The target is a CSN8/PSMD8/EIF3K domain-containing protein from fabids: MGREKETTKVAYAVEQLVAFNRYNPDILPDLENYVNDQVSSQTYSLDANLCLLRLYQFEPEKMSSQIVARILVKALMAMPAPDFSLCLFLIPERVQMEEQFKTLIVLSHYLETGRFRQFWDEAAKSRHIVEAVPGFEQAIQGPLT

The starting design is a 63-residue minibinder: ERERERERKLEQLLILFKVMFKGDPQFYRFLQNGGSSDSESGKVISFVLKFLMNQFERILKSL

Co-folded model of the target and the binder:
């Protein structure tokens, strides 16, 4: 009860930031902390994450590859929703060329085309990326199988 | 197949546009001001719109 109540308070506070300050780069640390909260509490907010990625575009020197990777893994877990592709539009090509992001893009393609064997084979080679996000295997096995 | 993939990308980009700007009063004020970037939010909105237009152009040009 206390944990759920704290998660609800954090989600509400971030919703207020997104509603009223969505174009203010000063909210980046709060949005980054919220990405980490989403990972640890196994929650998800595309709206907050897109807000964060949009601000990174405006101030690319503040971008964290670790935060972006976590956003993309969470978006991958939301499939069949298009969230991964939506986030990818906001990520610079040079970042997409990094090995961890190439791997996530390949994984998204396997899921989109129903190539689940290839998906799990690739995910097994890249456990360090996907196992950092709790609930990853359950999210993929449940709705996509 | 290549045309179907292009169409899917365009649809996804339109969904992104909608998710980012639907119901956003700062975006509507930006449009009412003729797309002015005089405010801080207007500068960010203008930058994001320019980026999205570039993405649309790239998809339309892809073969």
């Amino acid at each position: 009860m206390g944990r759920e109540k704290e998660t609800t308070k954090v989600a509400y506070a971030v919703e207020q930031l997104v509603a009223f300050n969505r174009y203010n780069p000063d909210i980046l640390p709060d949005l980054e902390n919220y990405v980490n909260d989403q990972v640890s509490s196994q929650t998800y907010s595309l709206d907050a994450n897109l807000c964060l990625l949009r601000l990174y575009q405006f101030e690319p020197e503040k971008m964290s590859s670790q935060i972006v990777a976590r956003i993309l893994v969470k978006a991958l877990m939301a499939m069949p929703a298009p969230d991964f592709s939506l986030c990818l539009f906001l990520i610079p090509e040079r970042v997409q060329m990094e090995e961890q992001f190439k791997t996530l893009i390949v994984l998204s393609h396997y899921l989109e085309t129903g190539r689940f064997r290839q998906f799990w084979d690739e995910a097994a080679k890249s456990r360090h990326i996907v196992e950092a996000v709790p609930g990853f295997e359950q999210a993929i096995q449940g709705p996509l199988t | 197949e290549r045309e179907r993939e292009r169409e899917r990308k365009l649809e996804q980009l339109l969904i992104l546009f909608k998710v980012m700007f639907k119901g956003d009063p700062q975006f509507y004020r930006f449009l009412q001001n003729g797309g002015s970037s005089d405010s801080e939010s207007g500068k960010v909105i203008s930058f994001v719109l320019k980026f999205l237009m570039n993405q649309f152009e790239r998809i339309l040009k892809s073969l």

The site is mostly helical. The binder's first helix lies against a hydrophobic patch formed by the target's Leu50, Leu86, Phe89 and Leu90, while its third helix covers target Arg54, Gln57 and Phe58. The binder's first loop and second helix meet a target loop bearing Arg22 and Tyr23. Nothing here is measured in a lab: structures and outcomes alike are computed.

## Variant 1: position 19

Changing valine 19 to arginine in the binder's first helix raises predicted affinity. The valine rests on target Leu50, whereas the arginine lies against Leu46 and forms a salt bridge with Asp47. Its long chain probably preserves some hydrophobic contact while delivering a complementary charge. This variant becomes the parent sequence.

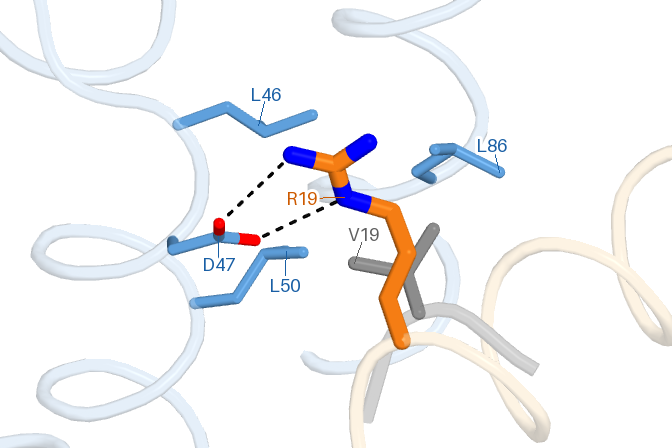
Valine 19 to arginine near target Leu46, Asp47, Leu50 and Leu86, with the old side chain gray, the new one orange and target residues blue. In every panel, a dashed line is a polar contact in that particular model; the description keeps to bonds found in a majority of the models.

## Variant 2: positions 13, 26, 48 and 51

With leucine 13 to lysine, glutamine 26 to arginine, valine 48 to alanine and phenylalanine 51 to glutamate, the modelled interface deteriorates sharply. No reliable binding arrangement emerges. In the parent sequence, Leu13 and Phe51 both touch target Phe89, Gln26 meets Tyr23, and Val48 meets Arg54. Two charges beside an aromatic ring may be costly, but the four effects cannot be separated.

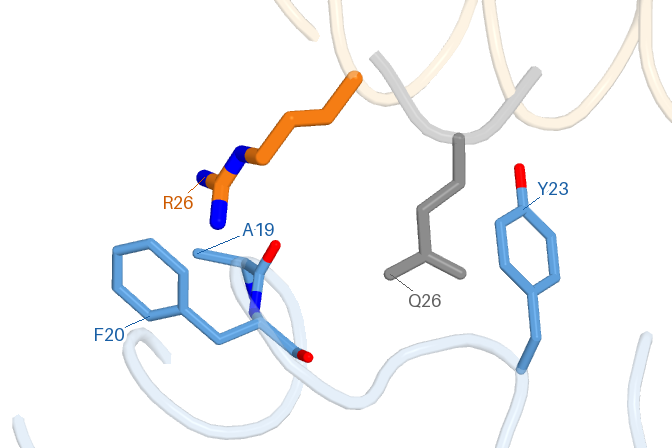
Glutamine 26 to arginine, overlaid on the parent's pose, near target Ala19, Phe20 and Tyr23.

## Variant 3: position 26

Substituting glutamine 26 to lysine, in the second helix, leaves predicted affinity about level. The lysine keeps the contact with target Tyr23 and adds a hydrogen bond to the backbone of Phe20, while binder Phe21 loses touch with Tyr23. Gain and loss may cancel, and Gln26 stays.

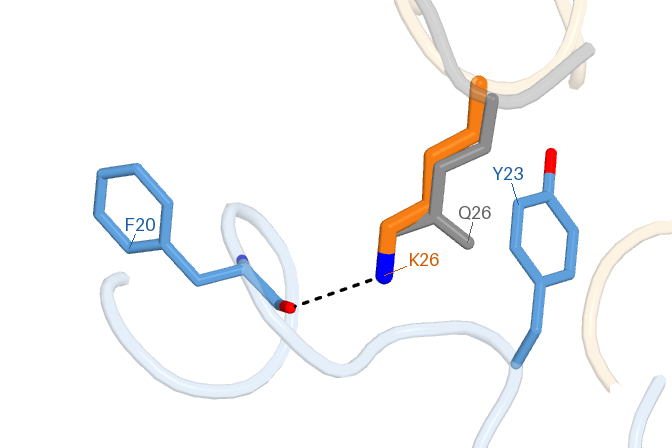
Glutamine 26 to lysine beside target Phe20 and Tyr23.

## Variant 4: position 24

Aspartate 24 to alanine, in the binder's first loop, is expected to hurt badly. The aspartate sits against target Arg22 and Tyr23, making a salt bridge to the former and a hydrogen bond to the latter. Alanine merely touches Tyr23. New backbone hydrogen bonds from binder Met20 and Lys22, and contact between Val44 and target Pro25, apparently cannot replace the carboxylate.

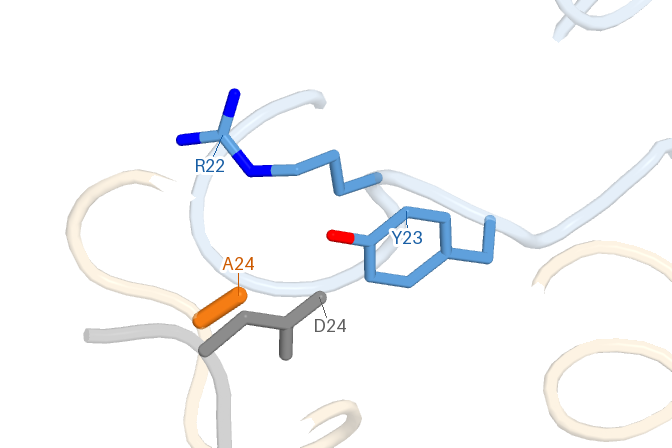
Aspartate 24 to alanine beside target Arg22 and Tyr23.

## Variant 5: position 15

Predicted affinity falls steeply with isoleucine 15 to proline. Position 15 no longer rests on target Leu86, and the binder shifts. Its Leu13 and Leu16 leave target Phe89, and Leu16 also leaves Leu50, although a few contacts form elsewhere. Proline lacks the amide hydrogen that a helix needs, so it probably distorts the first helix.

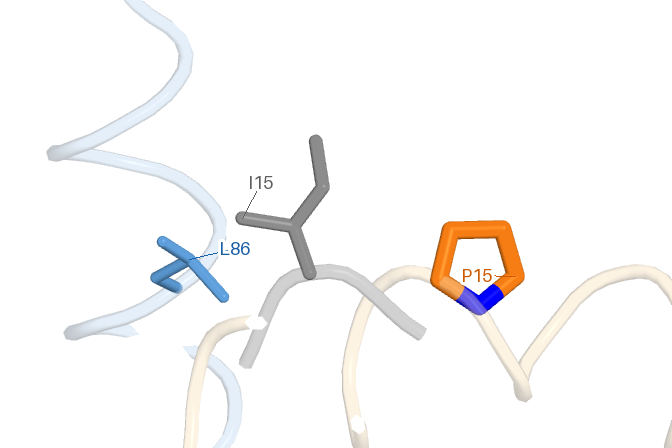
Isoleucine 15 to proline beside target Leu86.

## Variant 6: position 48

Valine 48 to alanine, alone this time, makes little difference to the modelled interface. The smaller third-helix residue still reaches target Arg54. Binder Gln26 gains a hydrogen bond to the target's Phe20 backbone, and binder Ser41 loses Tyr23. Valine's bulk seems dispensable, though the parent sequence keeps it.

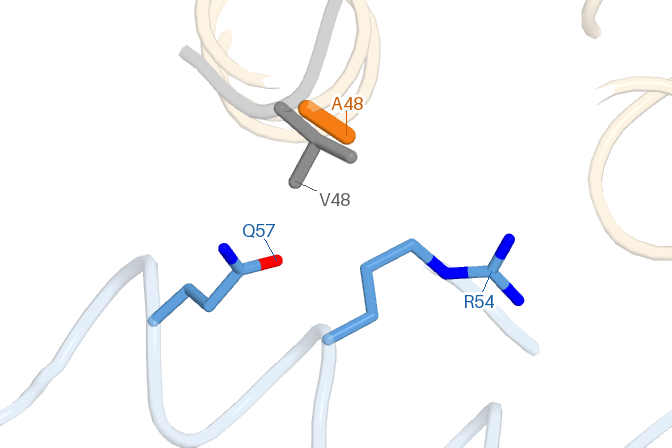
Valine 48 to alanine near target Arg54 and Gln57.

## Variant 7: position 26

Glutamine 26 to glutamate is expected to be neutral and is not retained. Both side chains lie against target Tyr23. With lysine also tolerated, charge appears to matter little here.

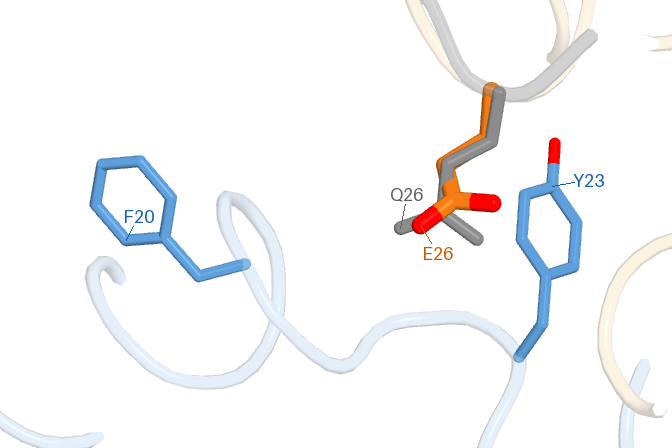
Glutamine 26 to glutamate beside target Phe20 and Tyr23.

## Variant 8: position 24

The modelled interface deteriorates severely on changing aspartate 24 to arginine. The binder has no dependable placement, so new contacts cannot be read. A likely cause is that a bulky positive residue replaces the salt-bridge partner of target Arg22.

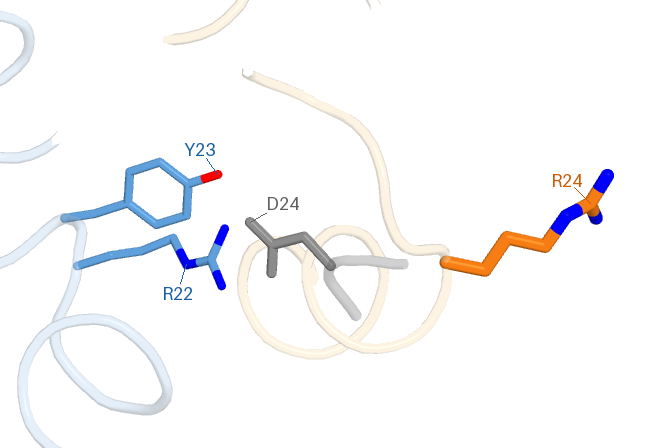
Aspartate 24 to arginine, overlaid on the parent's pose, beside target Arg22 and Tyr23.

## Variant 9: position 24

Aspartate 24 to asparagine lowers predicted affinity greatly. The position of the binder is again uncertain. Asparagine has nearly the shape of aspartate and can form hydrogen bonds, but cannot make the salt bridge to target Arg22. Taken with alanine and arginine, this points to a need for negative charge.

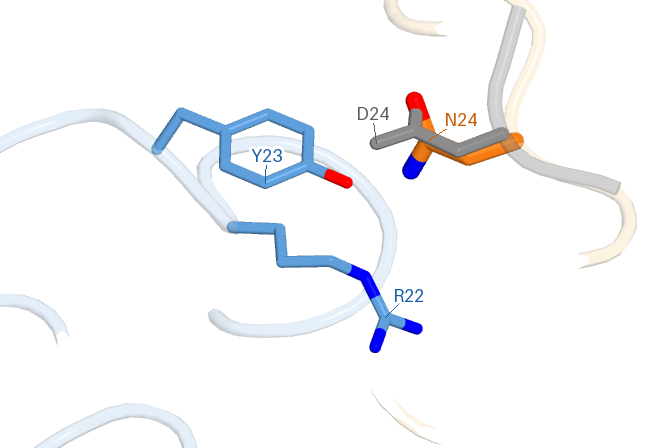
Aspartate 24 to asparagine beside target Arg22 and Tyr23.

## Variant 10: position 13

Leucine 13 to arginine, in the first helix, is expected to hurt considerably. No convincing complex is found. The leucine lies on target Phe89, which seems to prefer a nonpolar partner here. The lysine at this position may likewise have contributed to the loss in variant 2.

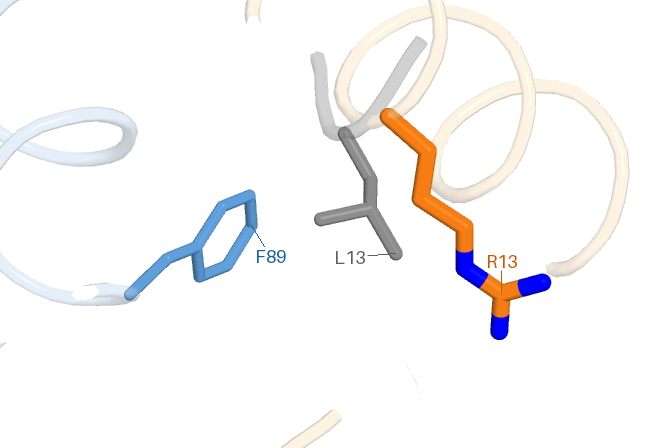
Leucine 13 to arginine beside target Phe89.

## Variant 11: positions 9, 13, 26 and 44

Combining lysine 9 to asparagine, leucine 13 to serine, glutamine 26 to asparagine and valine 44 to serine brings a large fall in predicted affinity. The binder's placement is unresolved. In the parent sequence, Lys9 only grazes target Phe89 and Gln26 meets Tyr23. The serines remove hydrophobic side chains from target Phe89 (Leu13) and from Tyr23 and Phe58 (Val44), a plausible cause that this combination cannot isolate.

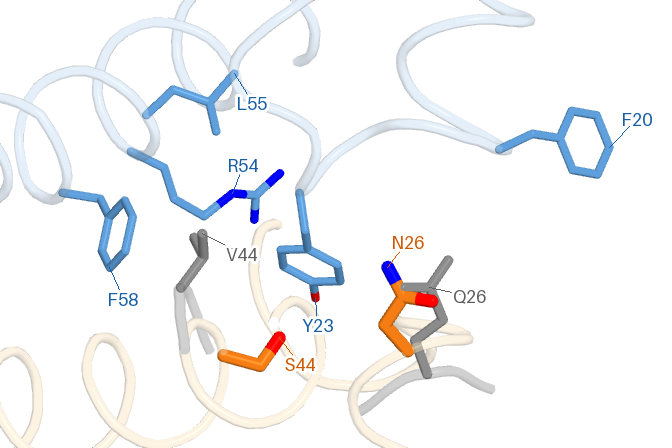
Valine 44 to serine and glutamine 26 to asparagine, overlaid on the parent's pose, near target Phe20, Tyr23, Arg54, Leu55 and Phe58.

## Variant 12: positions 19, 43, 44 and 48

Under arginine 19 to lysine, lysine 43 to glutamate, valine 44 to isoleucine and valine 48 to lysine, the modelled interface deteriorates drastically. No trustworthy structure results. The original residues touch target Leu46 and Asp47 (Arg19), Phe58 (Lys43), Tyr23 and Phe58 (Val44), and Arg54 (Val48). A lysine at 48 might repel target Arg54, but any of the four could contribute.

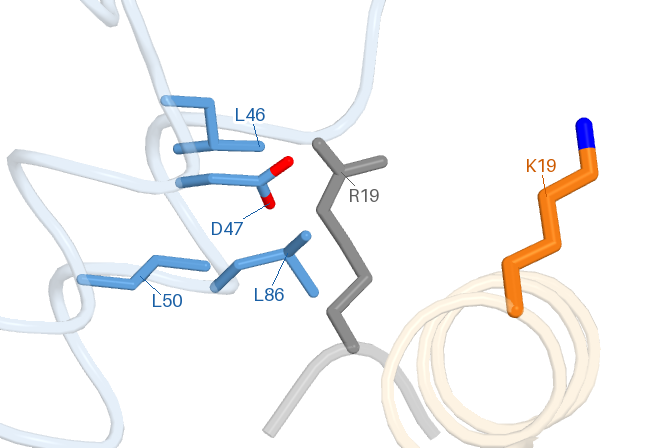
Arginine 19 to lysine, overlaid on the parent's pose, near target Leu46, Asp47, Leu50 and Leu86.

## Variant 13: positions 12, 13, 43 and 47

Together, glutamine 12 to tryptophan, leucine 13 to methionine, lysine 43 to tryptophan and phenylalanine 47 to leucine are expected to hurt substantially. Trp12 adds target Ser85 to the glutamine's contacts with Pro82 and Phe89. However, Met13 only brushes target Phe89, Trp43 hardly reaches Phe58, and Leu47 keeps Phe58 but loses Gln57. Looser packing at three positions may outweigh the extra contact.

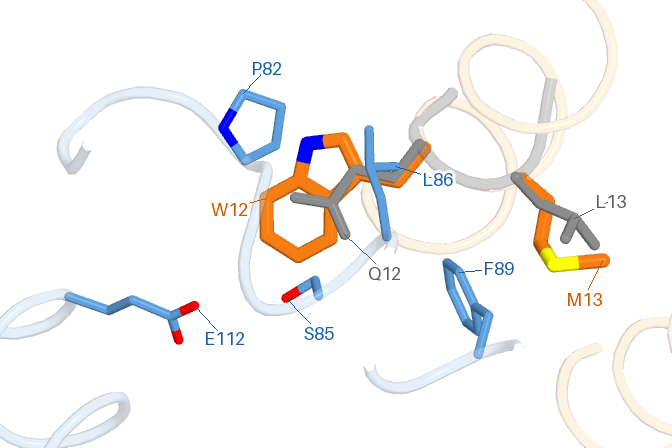
Glutamine 12 to tryptophan and leucine 13 to methionine near target Pro82, Ser85, Leu86, Phe89 and Glu112.

## Variant 14: position 58

Predicted affinity holds steady with arginine 58 to methionine, late in the third helix. The salt bridge to target Glu93 disappears, and methionine finds no lasting partner. That bridge seems to contribute little, perhaps because it is peripheral. Arg58 remains in the parent sequence.

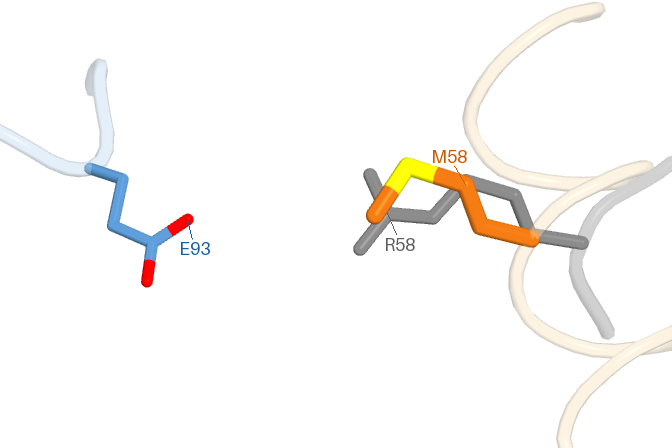
Arginine 58 to methionine near target Glu93.

## Variant 15: position 55

The modelled interface improves with glutamine 55 to serine, also in the third helix. The glutamine scarcely meets target Phe89, whereas serine sits against it and hydrogen bonds to its backbone. Binder Val48, Phe51 and Phe56 gain contacts with target Phe58, Pro92 and Phe89, respectively. Binder Phe21 and Ser41 lose Tyr23, and Lys43 loses Phe58. The shorter side chain may let the helix settle closer, and this variant becomes the parent sequence.

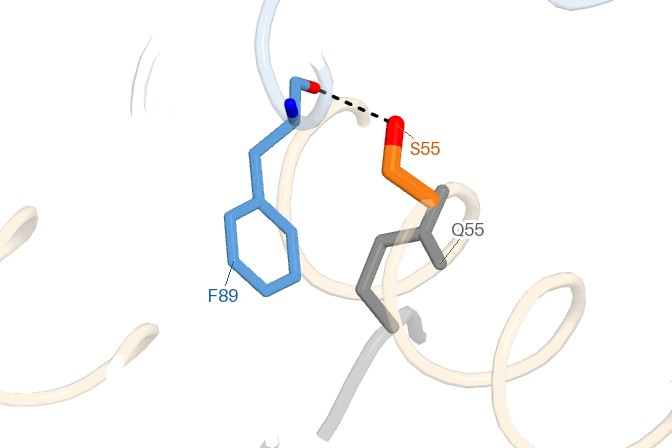
Glutamine 55 to serine beside target Phe89, with the old binder overlaid on the new pose.

## Variant 16: positions 12, 15, 20 and 44

With glutamine 12 to leucine, isoleucine 15 to leucine, methionine 20 to leucine and valine 44 to lysine, predicted affinity rises. Leu12 rests on target Pro82 and Phe89, which the glutamine only skims in the current parent. Leu15 keeps target Leu86, and Leu20 preserves the contacts with Arg54 and Leu90 and the backbone hydrogen bonds to Arg22 and Arg54. Lys44 still lies on target Tyr23 and Phe58, adding a hydrogen bond to the Tyr23 backbone.

Meanwhile, binder Ser55 loses its hydrogen bond, and Phe51 leaves target Gln57 and Pro92. The new contacts at 12 and 44 could explain the gain, but neither is tested alone. All four substitutions enter the parent sequence.

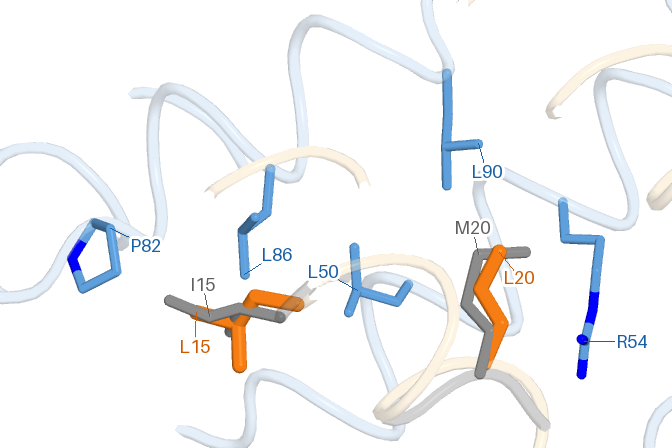
Methionine 20 to leucine and isoleucine 15 to leucine near target Leu50, Arg54, Pro82, Leu86 and Leu90.

## Variant 17: position 48

Valine 48 to leucine leaves the modelled interface about as good as before. Leucine keeps target Arg54 but gives up Phe58, while binder Phe51 regains Gln57. As with alanine, size seems to matter little, and valine stays.

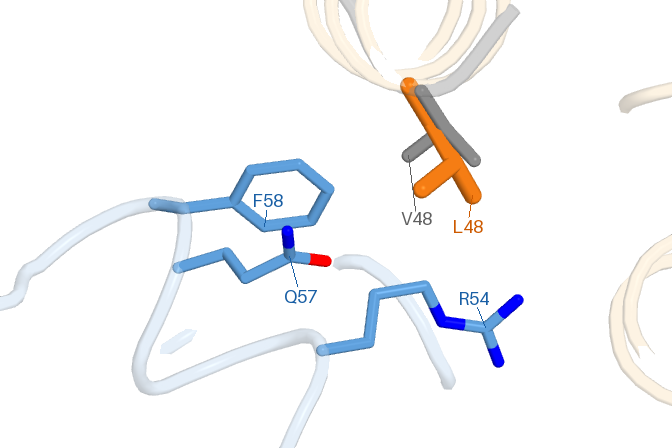
Valine 48 to leucine near target Arg54, Gln57 and Phe58.

## What the predictions favor

The best design is variant 16: ERERERERKLELLLLLFKRLFKGDPQFYRFLQNGGSSDSESGKKISFVLKFLMNSFERILKSL

It differs from the start at Leu12, Leu15, Arg19, Leu20, Lys44 and Ser55. Its interface is confidently modelled, and its predicted affinity is far higher.

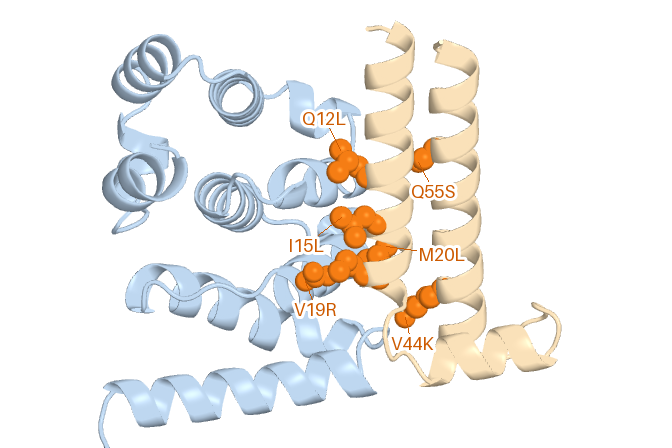
The final complex, with the target pale blue, the binder pale orange and side chains that differ from the start as orange spheres.

The predictions favor a hydrophobic first-helix face, with leucines at binder positions 12, 13, 15, 16 and 20 covering target Pro82, Leu50, Leu86, Phe89 and Leu90. Beside it, they favor Arg19 paired with target Asp47, and Asp24 engaging target Arg22 and Tyr23.

On the binder's third helix, Phe47 and Phe51 supply aromatic packing, Lys44 reaches the target's Tyr23 backbone, and a small serine suits position 55. Position 26 tolerates either charge, 48 accepts alanine, valine or leucine, and 58 can do without its salt bridge. The predictions argue against removing the negative charge at 24, placing a charged or polar residue at 13, or putting proline into the first helix at 15.